Q: The target is a T9SS type A sorting domain-containing protein from Carboxylicivirga.

Target sequence: MVTLTGVSTLATNLSNEDLYKSLKVYPNPVINEMTIDITNDMAKQIRVFNSTGRIVKAFVQSNELNSIPMGDLPQGIYFLQIKLESSDTTLTRKIVKR

Starting minibinder: SRSDIEKIFKFAKKVVKKYGPSNPELLDNFEMAEIIYDKYKKAKKKDPDDPEFEELLEILIDLLADLEKIANRVLNQ

Co-folded model of the target and the binder:
Amino acid sequence: MVTLTGVSTLATNLSNEDLYKSLKVYPNPVINEMTIDITNDMAKQIRVFNSTGRIVKAFVQSNELNSIPMGDLPQGIYFLQIKLESSDTTLTRKIVKR
Amino acid sequence: SRSDIEKIFKFAKKVVKKYGPSNPELLDNFEMAEIIYDKYKKAKKKDPDDPEFEELLEILIDLLADLEKIANRVLNQ
Repeated sequence: MVTLTGVSTLATNLSNEDLYKSLKVYPNPVINEMTIDITNDMAKQIRVFNSTGRIVKAFVQSNELNSIPMGDLPQGIYFLQIKLESSDTTLTRKIVKR
Repeated sequence: SRSDIEKIFKFAKKVVKKYGPSNPELLDNFEMAEIIYDKYKKAKKKDPDDPEFEELLEILIDLLADLEKIANRVLNQ
């Protein structure tokens, strides 16, 4: 029986492109709050980095966190980093704060 | 390990140059990895025993692993 092999093959065939499309972050540009929408998964870690690489916001294990307040941050470029619950995959999005 | 970092950046930069405009995931990851690497190099010069240097290295390793994966996928699609 090769049922486990079939499941493993499916799991190993998922590409980063498929995982990248599972994450929607809006609005971008953002003024006050950005919404994080993850299809069929949950974030176990969320970090927001400024343009010098300093962490300015960090959240862990929040199934109910669908928005991140950005209104207290200066205008500029930020990077959203999300580690998914189901894998070790980290997803990165460039965010423009207005 | 530093030479491995430079090898990954050299490879990724070639892929970004050709395929970056049509692959925002690759661009975003590459840009972030460059920022973190720059900060890591500056932190190492300032105080290599600082706990912040260790944290930057951990973040950088995760980013580079993802960057290499994304670049390979883009190159092979």

A: All structures and binding outcomes here are computed predictions, with no affinity measurements behind them.

Q: Would E25K, D28Q, L63H and R73H together be expected to mature affinity?

A: No, predicted affinity erodes. In the starting design, our baseline, binder Glu25 rests against target Tyr20, while binder Asp28 lies along target Thr92, Arg93 and Lys94, hydrogen-bonding to the Lys94 backbone. The other two positions make only glancing contacts. The variant cannot be placed reliably, and no single substitution can be blamed.

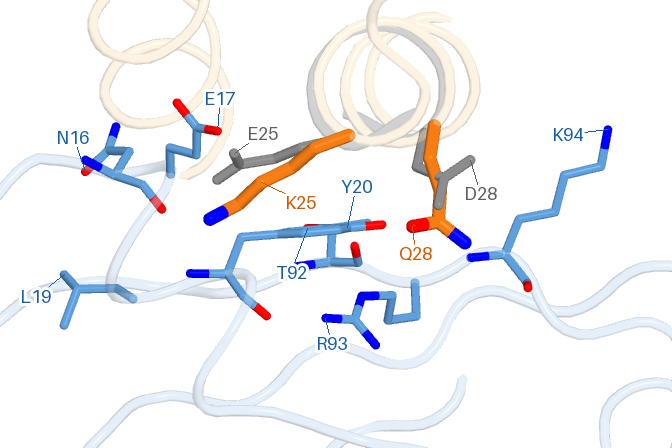
D28Q and E25K overlaid on the earlier pose near target Tyr20 and Lys94, with old side chains gray, new ones orange and target residues blue. In every panel, a dashed line is a polar contact in that particular model; only those that persist from model to model count as bonds in the text.

Q: Is I35T predicted to be tolerated without loss of affinity?

A: No, much of the predicted affinity is lost. Binder Ile35 sits against target Ser51, Thr52 and Phe79, and threonine leaves the binding mode uncertain. A smaller, polar side chain probably suits the aromatic ring poorly.

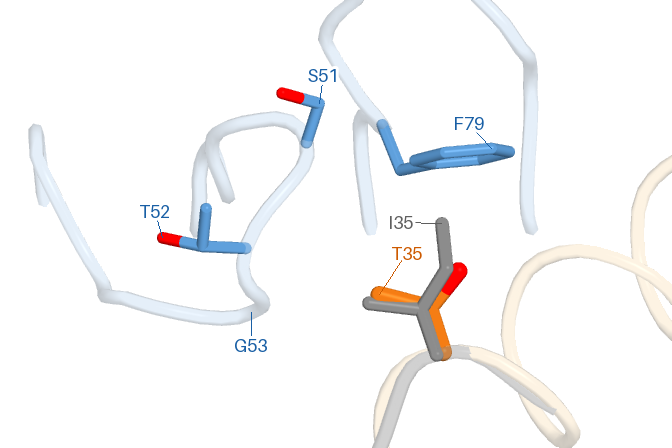
I35T overlaid on the earlier pose near target Ser51, Thr52 and Phe79.

Q: How does P24F change affinity for the target?

A: It probably lowers it sharply, and the model finds no convincing placement. Binder Pro24 only grazes target Tyr20, so contacts explain little. Proline may help shape the start of the binder's second helix.

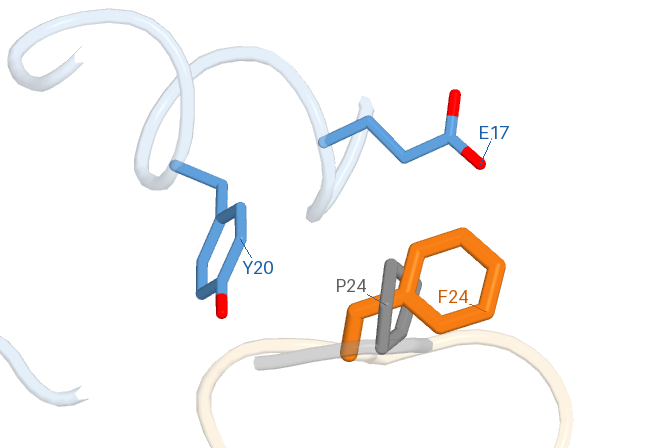
P24F beside target Glu17 and Tyr20.

Q: Would L63S count as affinity-maturing?

A: No, it erodes predicted affinity. Binder Leu63, in the third helix, brushes target Gln81 and Thr92. Serine hydrogen-bonds to Gln81, and binder Asn29 gains a bond to Thr92, but binder Asp28 loses its Thr92 contact and its bond to the target's Lys94 backbone. Those losses may outweigh the gains.

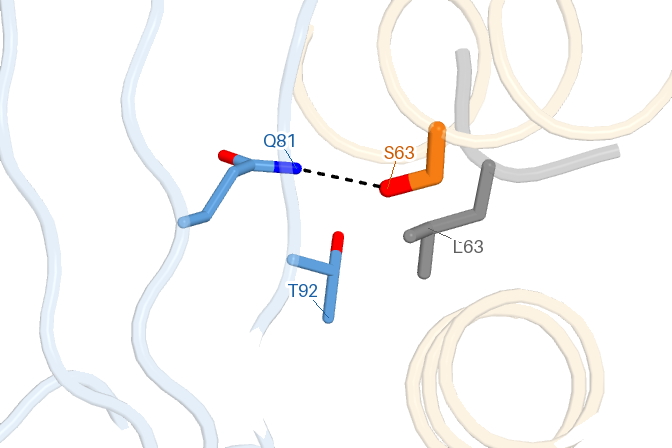
L63S beside target Gln81 and Thr92.

Q: Is D66L tolerated?

A: No, the predicted loss is large. Binder Asp66 makes marginal contact with target Thr90, and with leucine no dependable complex emerges. This edge of the interface may prefer a polar side chain.

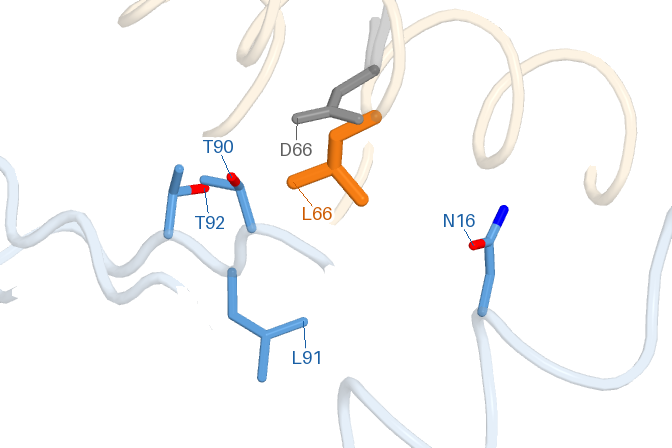
D66L near target Asn16, Thr90, Leu91 and Thr92.

Q: What does E31K do to affinity?

A: It is predicted to lower it greatly. Binder Glu31 leans on target Phe79 and forms a salt bridge with target Lys94. The variant's placement is uncertain, plausibly because reversing the charge turns attraction into repulsion.

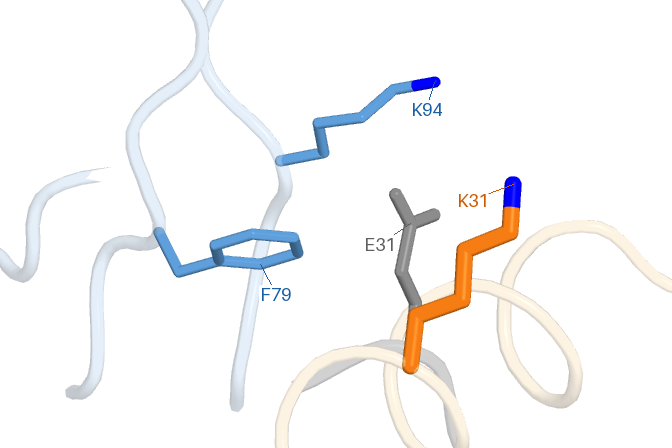
E31K beside target Phe79 and Lys94.

Q: Would combining E31F, I36K, D66E and Q77L mature affinity?

A: No, predicted affinity erodes badly, with no trustworthy binding mode. Phenylalanine cannot keep binder Glu31's salt bridge, and lysine puts a charge where binder Ile36 meets target Phe49 and Gly53. Either could hurt, but neither is isolated. Binder Asp66 has little target contact to lose, and Gln77 nothing steady.

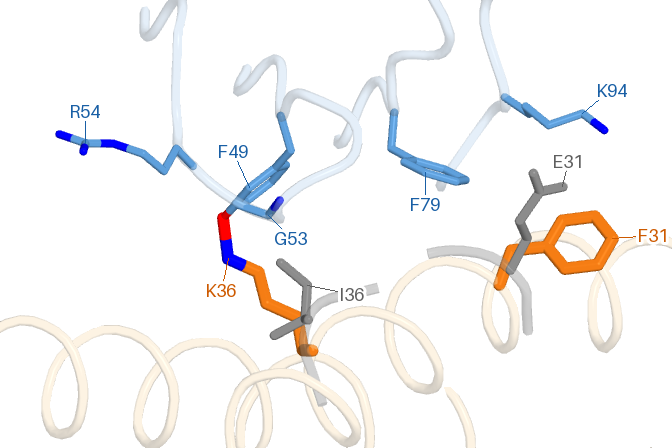
I36K and E31F near target Phe49, Gly53, Phe79 and Lys94.

Q: Can the binder take R73P without losing affinity?

A: No, the model expects a loss and cannot settle the complex. Binder Arg73 only skims target Asn16 and Glu17, but it lies within the third helix, which proline probably disrupts.

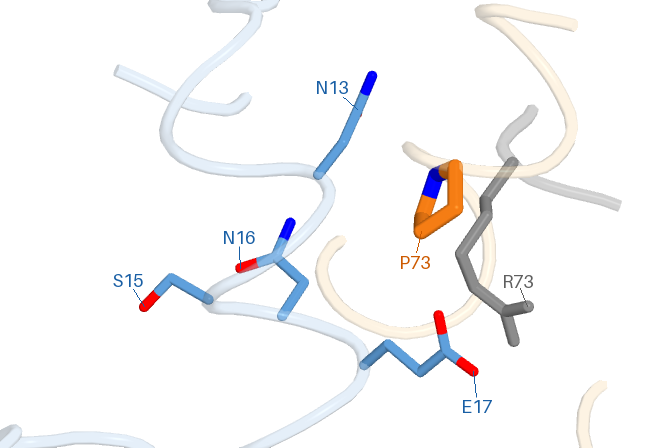
R73P near target Asn16 and Glu17.

Q: How does K39T affect affinity?

A: It probably lowers it a great deal. Binder Lys39 lies against Gly53 in a target loop, and the threonine variant has no reliable placement. Threonine branches close to the backbone, which may be awkward in this helix.

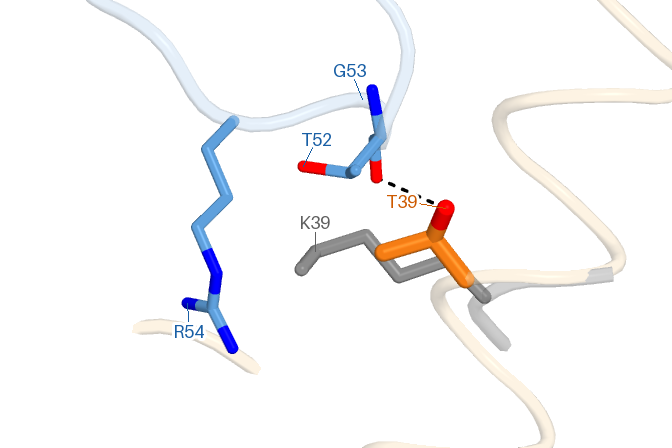
K39T beside target Thr52, Gly53 and Arg54.

Q: Would D28W be an affinity-maturing change?

A: No, predicted affinity falls steeply and the binding mode becomes unclear. Binder Asp28 fits against the target strand from Thr92 to Lys94. Tryptophan is probably too bulky there and unable to reproduce the hydrogen bond to the backbone.

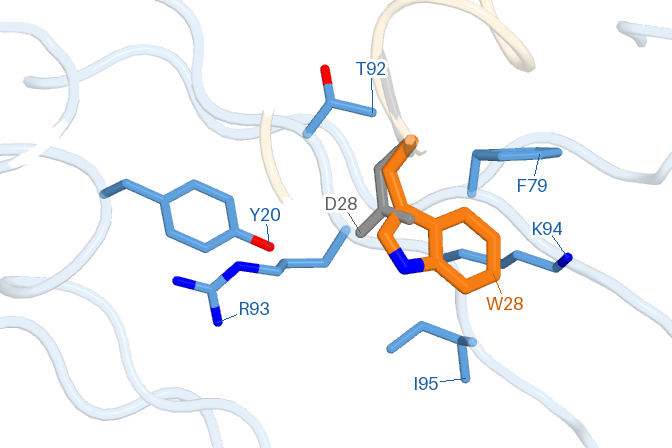
D28W overlaid on the earlier pose near target Thr92, Arg93 and Lys94.

Q: Is K39A tolerated?

A: Yes, and predicted affinity even improves, so this becomes the baseline. Alanine trades binder Lys39's contact with target Gly53 for light touches on Thr52 and Gly53, while binder Glu52 gains a salt bridge with target Arg54. That bridge may help, as may alanine's preference for helices, which threonine lacks.

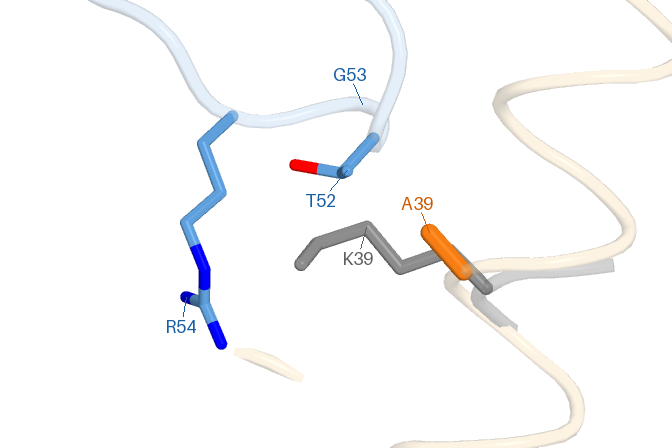
K39A beside target Thr52, Gly53 and Arg54.

Q: How does E25N change affinity?

A: It probably raises it, and joins K39A in the baseline. Binder Asn25 keeps glutamate's contact with target Tyr20 and adds hydrogen bonds to Asn16 and Glu17 in the same target helix. Binder Ile70 also settles against Asn16. A neutral amide, able to donate hydrogen bonds, plausibly suits Glu17 better than another acid does.

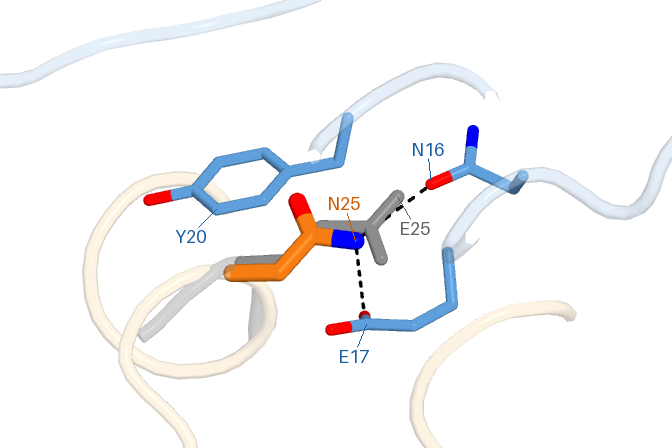
E25N beside target Asn16, Glu17 and Tyr20.

Q: Would E55A mature affinity?

A: No, it erodes it in the prediction. Binder Glu55 lightly touches target Arg47 and Ile55, whereas alanine makes no lasting contact. The binder shifts: its Asn25 gains contacts along target Thr90 to Thr92, but its Ile35 leaves target Ser51 and its Ile70 leaves target Asn16. Attraction to Arg47 may help hold the alignment.

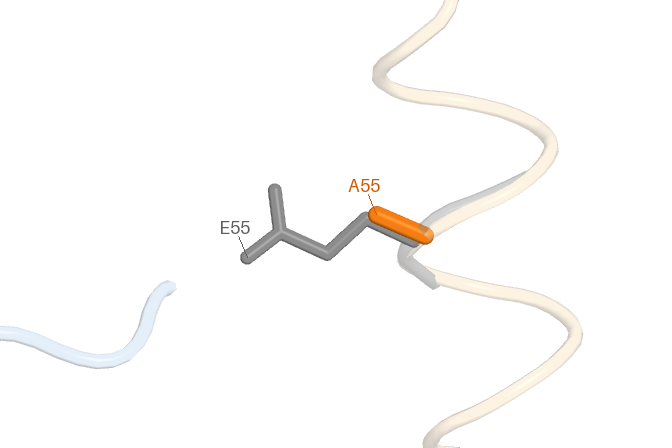
E55A with the old binder laid onto the new pose, and no target residue close enough to be drawn.

Q: Is P24E tolerated without loss of affinity?

A: No, predicted affinity drops. Binder Glu24 engages target Tyr20 more than proline does and gains a backbone hydrogen bond with target Glu17, but brings two negative charges together. The binder moves, and its Met32, Ile36 and Ile70 lose contact with target Gln81, Phe49 and Asn16, respectively. With phenylalanine also faring worse, proline itself may matter.

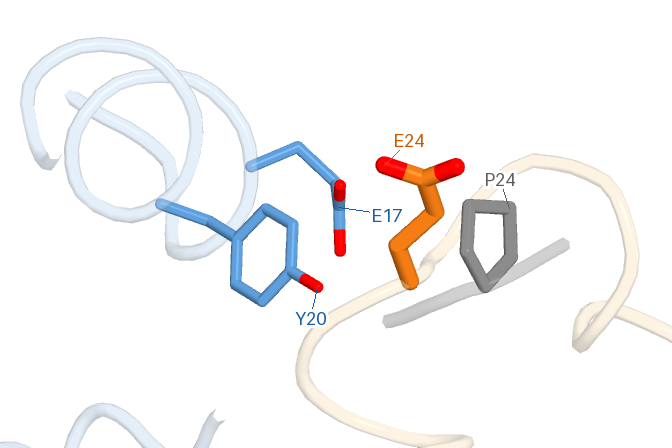
P24E beside target Glu17 and Tyr20.

Q: How do N25E, L56F, D66E and R73H together change affinity?

A: They probably lower it substantially, despite several new contacts. Binder Phe56 reaches target Arg54, binder Glu66 lies along target Thr90 and Leu91 and hydrogen-bonds to Thr92, and binder His73 bonds to target Glu17. However, binder position 25 gives up its bonds to Asn16 and Glu17, and binder Met32 and Ile35 lose target Gln81 and Ser51. Undoing E25N likely contributes, though the shares cannot be separated.

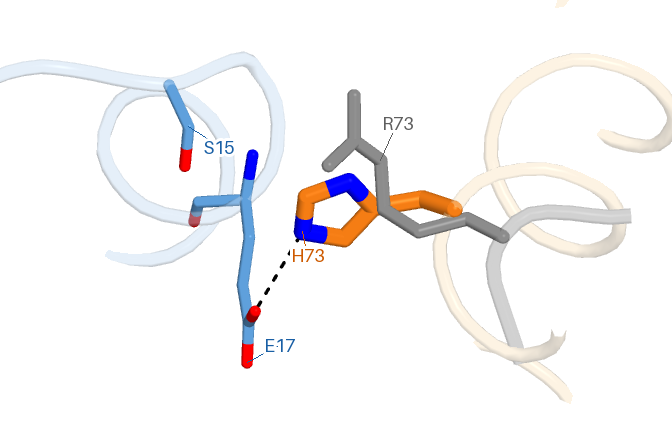
R73H near target Ser15 and Glu17.

Q: Would I35V, A39R, E54K and D66Q together mature affinity?

A: Yes, the predictions say so, and all four enter the baseline. Binder Val35 gives up target Ser51 but, still nonpolar, keeps Thr52 and Phe79. Binder Arg39 reaches farther than alanine, lying against target Gly53 and Arg54 despite the latter's matching charge. Binder Gln66 rests on target Thr90 and hydrogen-bonds to target Asn16, while binder position 54 has no steady contact before or after. Binder Asn29 and Asp62 also gain bonds to target Thr92 and Thr90. The added polar contacts may explain the gain, but credit belongs to the group.

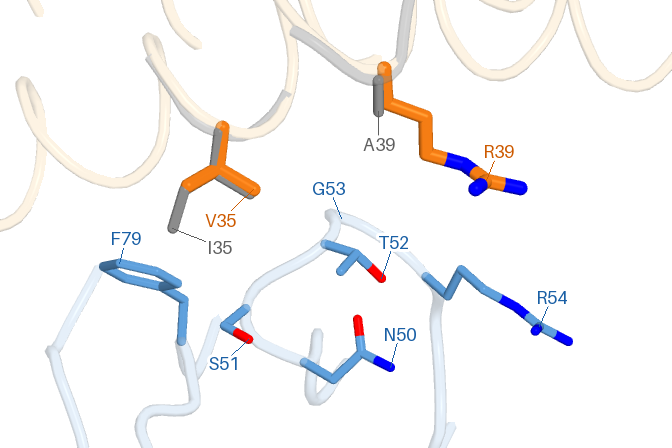
I35V and A39R near target Thr52, Gly53, Arg54 and Phe79.

Q: Is M32L tolerated?

A: Yes, with predicted affinity about unchanged, so the baseline keeps methionine. Binder Met32 nestles among target Phe49, Phe79, Gln81 and Thr92, and leucine retains all but Gln81. Covering the aromatic patch seems to be what counts.

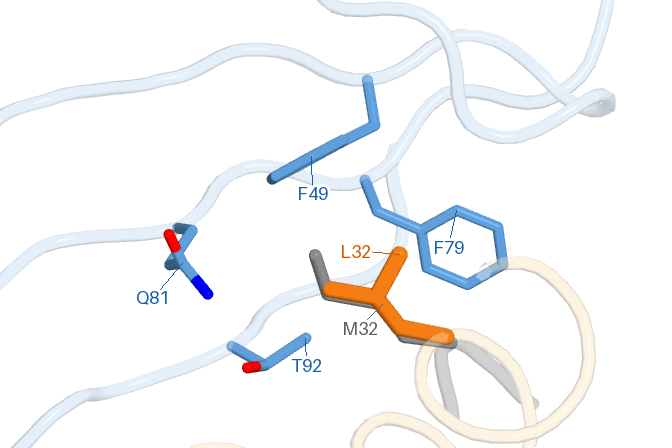
M32L among target Phe49, Phe79, Gln81 and Thr92.

Q: Which design is best overall?

A: The one carrying E25N, I35V, K39R, E54K and D66Q. It is predicted to bind far better than the start, through a confidently modelled interface.

Its sequence: SRSDIEKIFKFAKKVVKKYGPSNPNLLDNFEMAEVIYDRYKKAKKKDPDDPEFKELLEILIDLLAQLEKIANRVLNQ

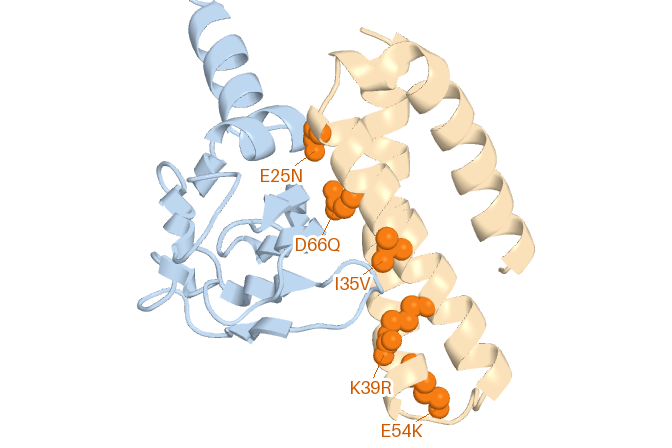
The final complex, with the target pale blue, the binder pale orange and side chains that differ from the start as orange spheres.

Q: What does this target want from a binder?

A: The predictions favor a nonpolar center over target Phe49 and Phe79: methionine or leucine at binder position 32, isoleucine or valine at 35, and isoleucine retained at 36 and 59. Beside it, they favor binder Asp28 and Glu31, which engage the backbone and the charge of target Lys94.

Around the rim, they favor well-matched polar groups: binder Asn25 for target Asn16 and Glu17, and binder Glu55, which forms a salt bridge with target Arg47 in the final model. Binder Gln66 and Arg39 fit too, though their support comes only from a combined step.

They favor keeping binder Pro24 and Leu63, and avoiding threonine at 35 or 39, tryptophan at 28, lysine at 31, leucine at 66 and proline at 73. Extra hydrogen bonds tend not to improve predicted binding when the central contacts loosen in exchange.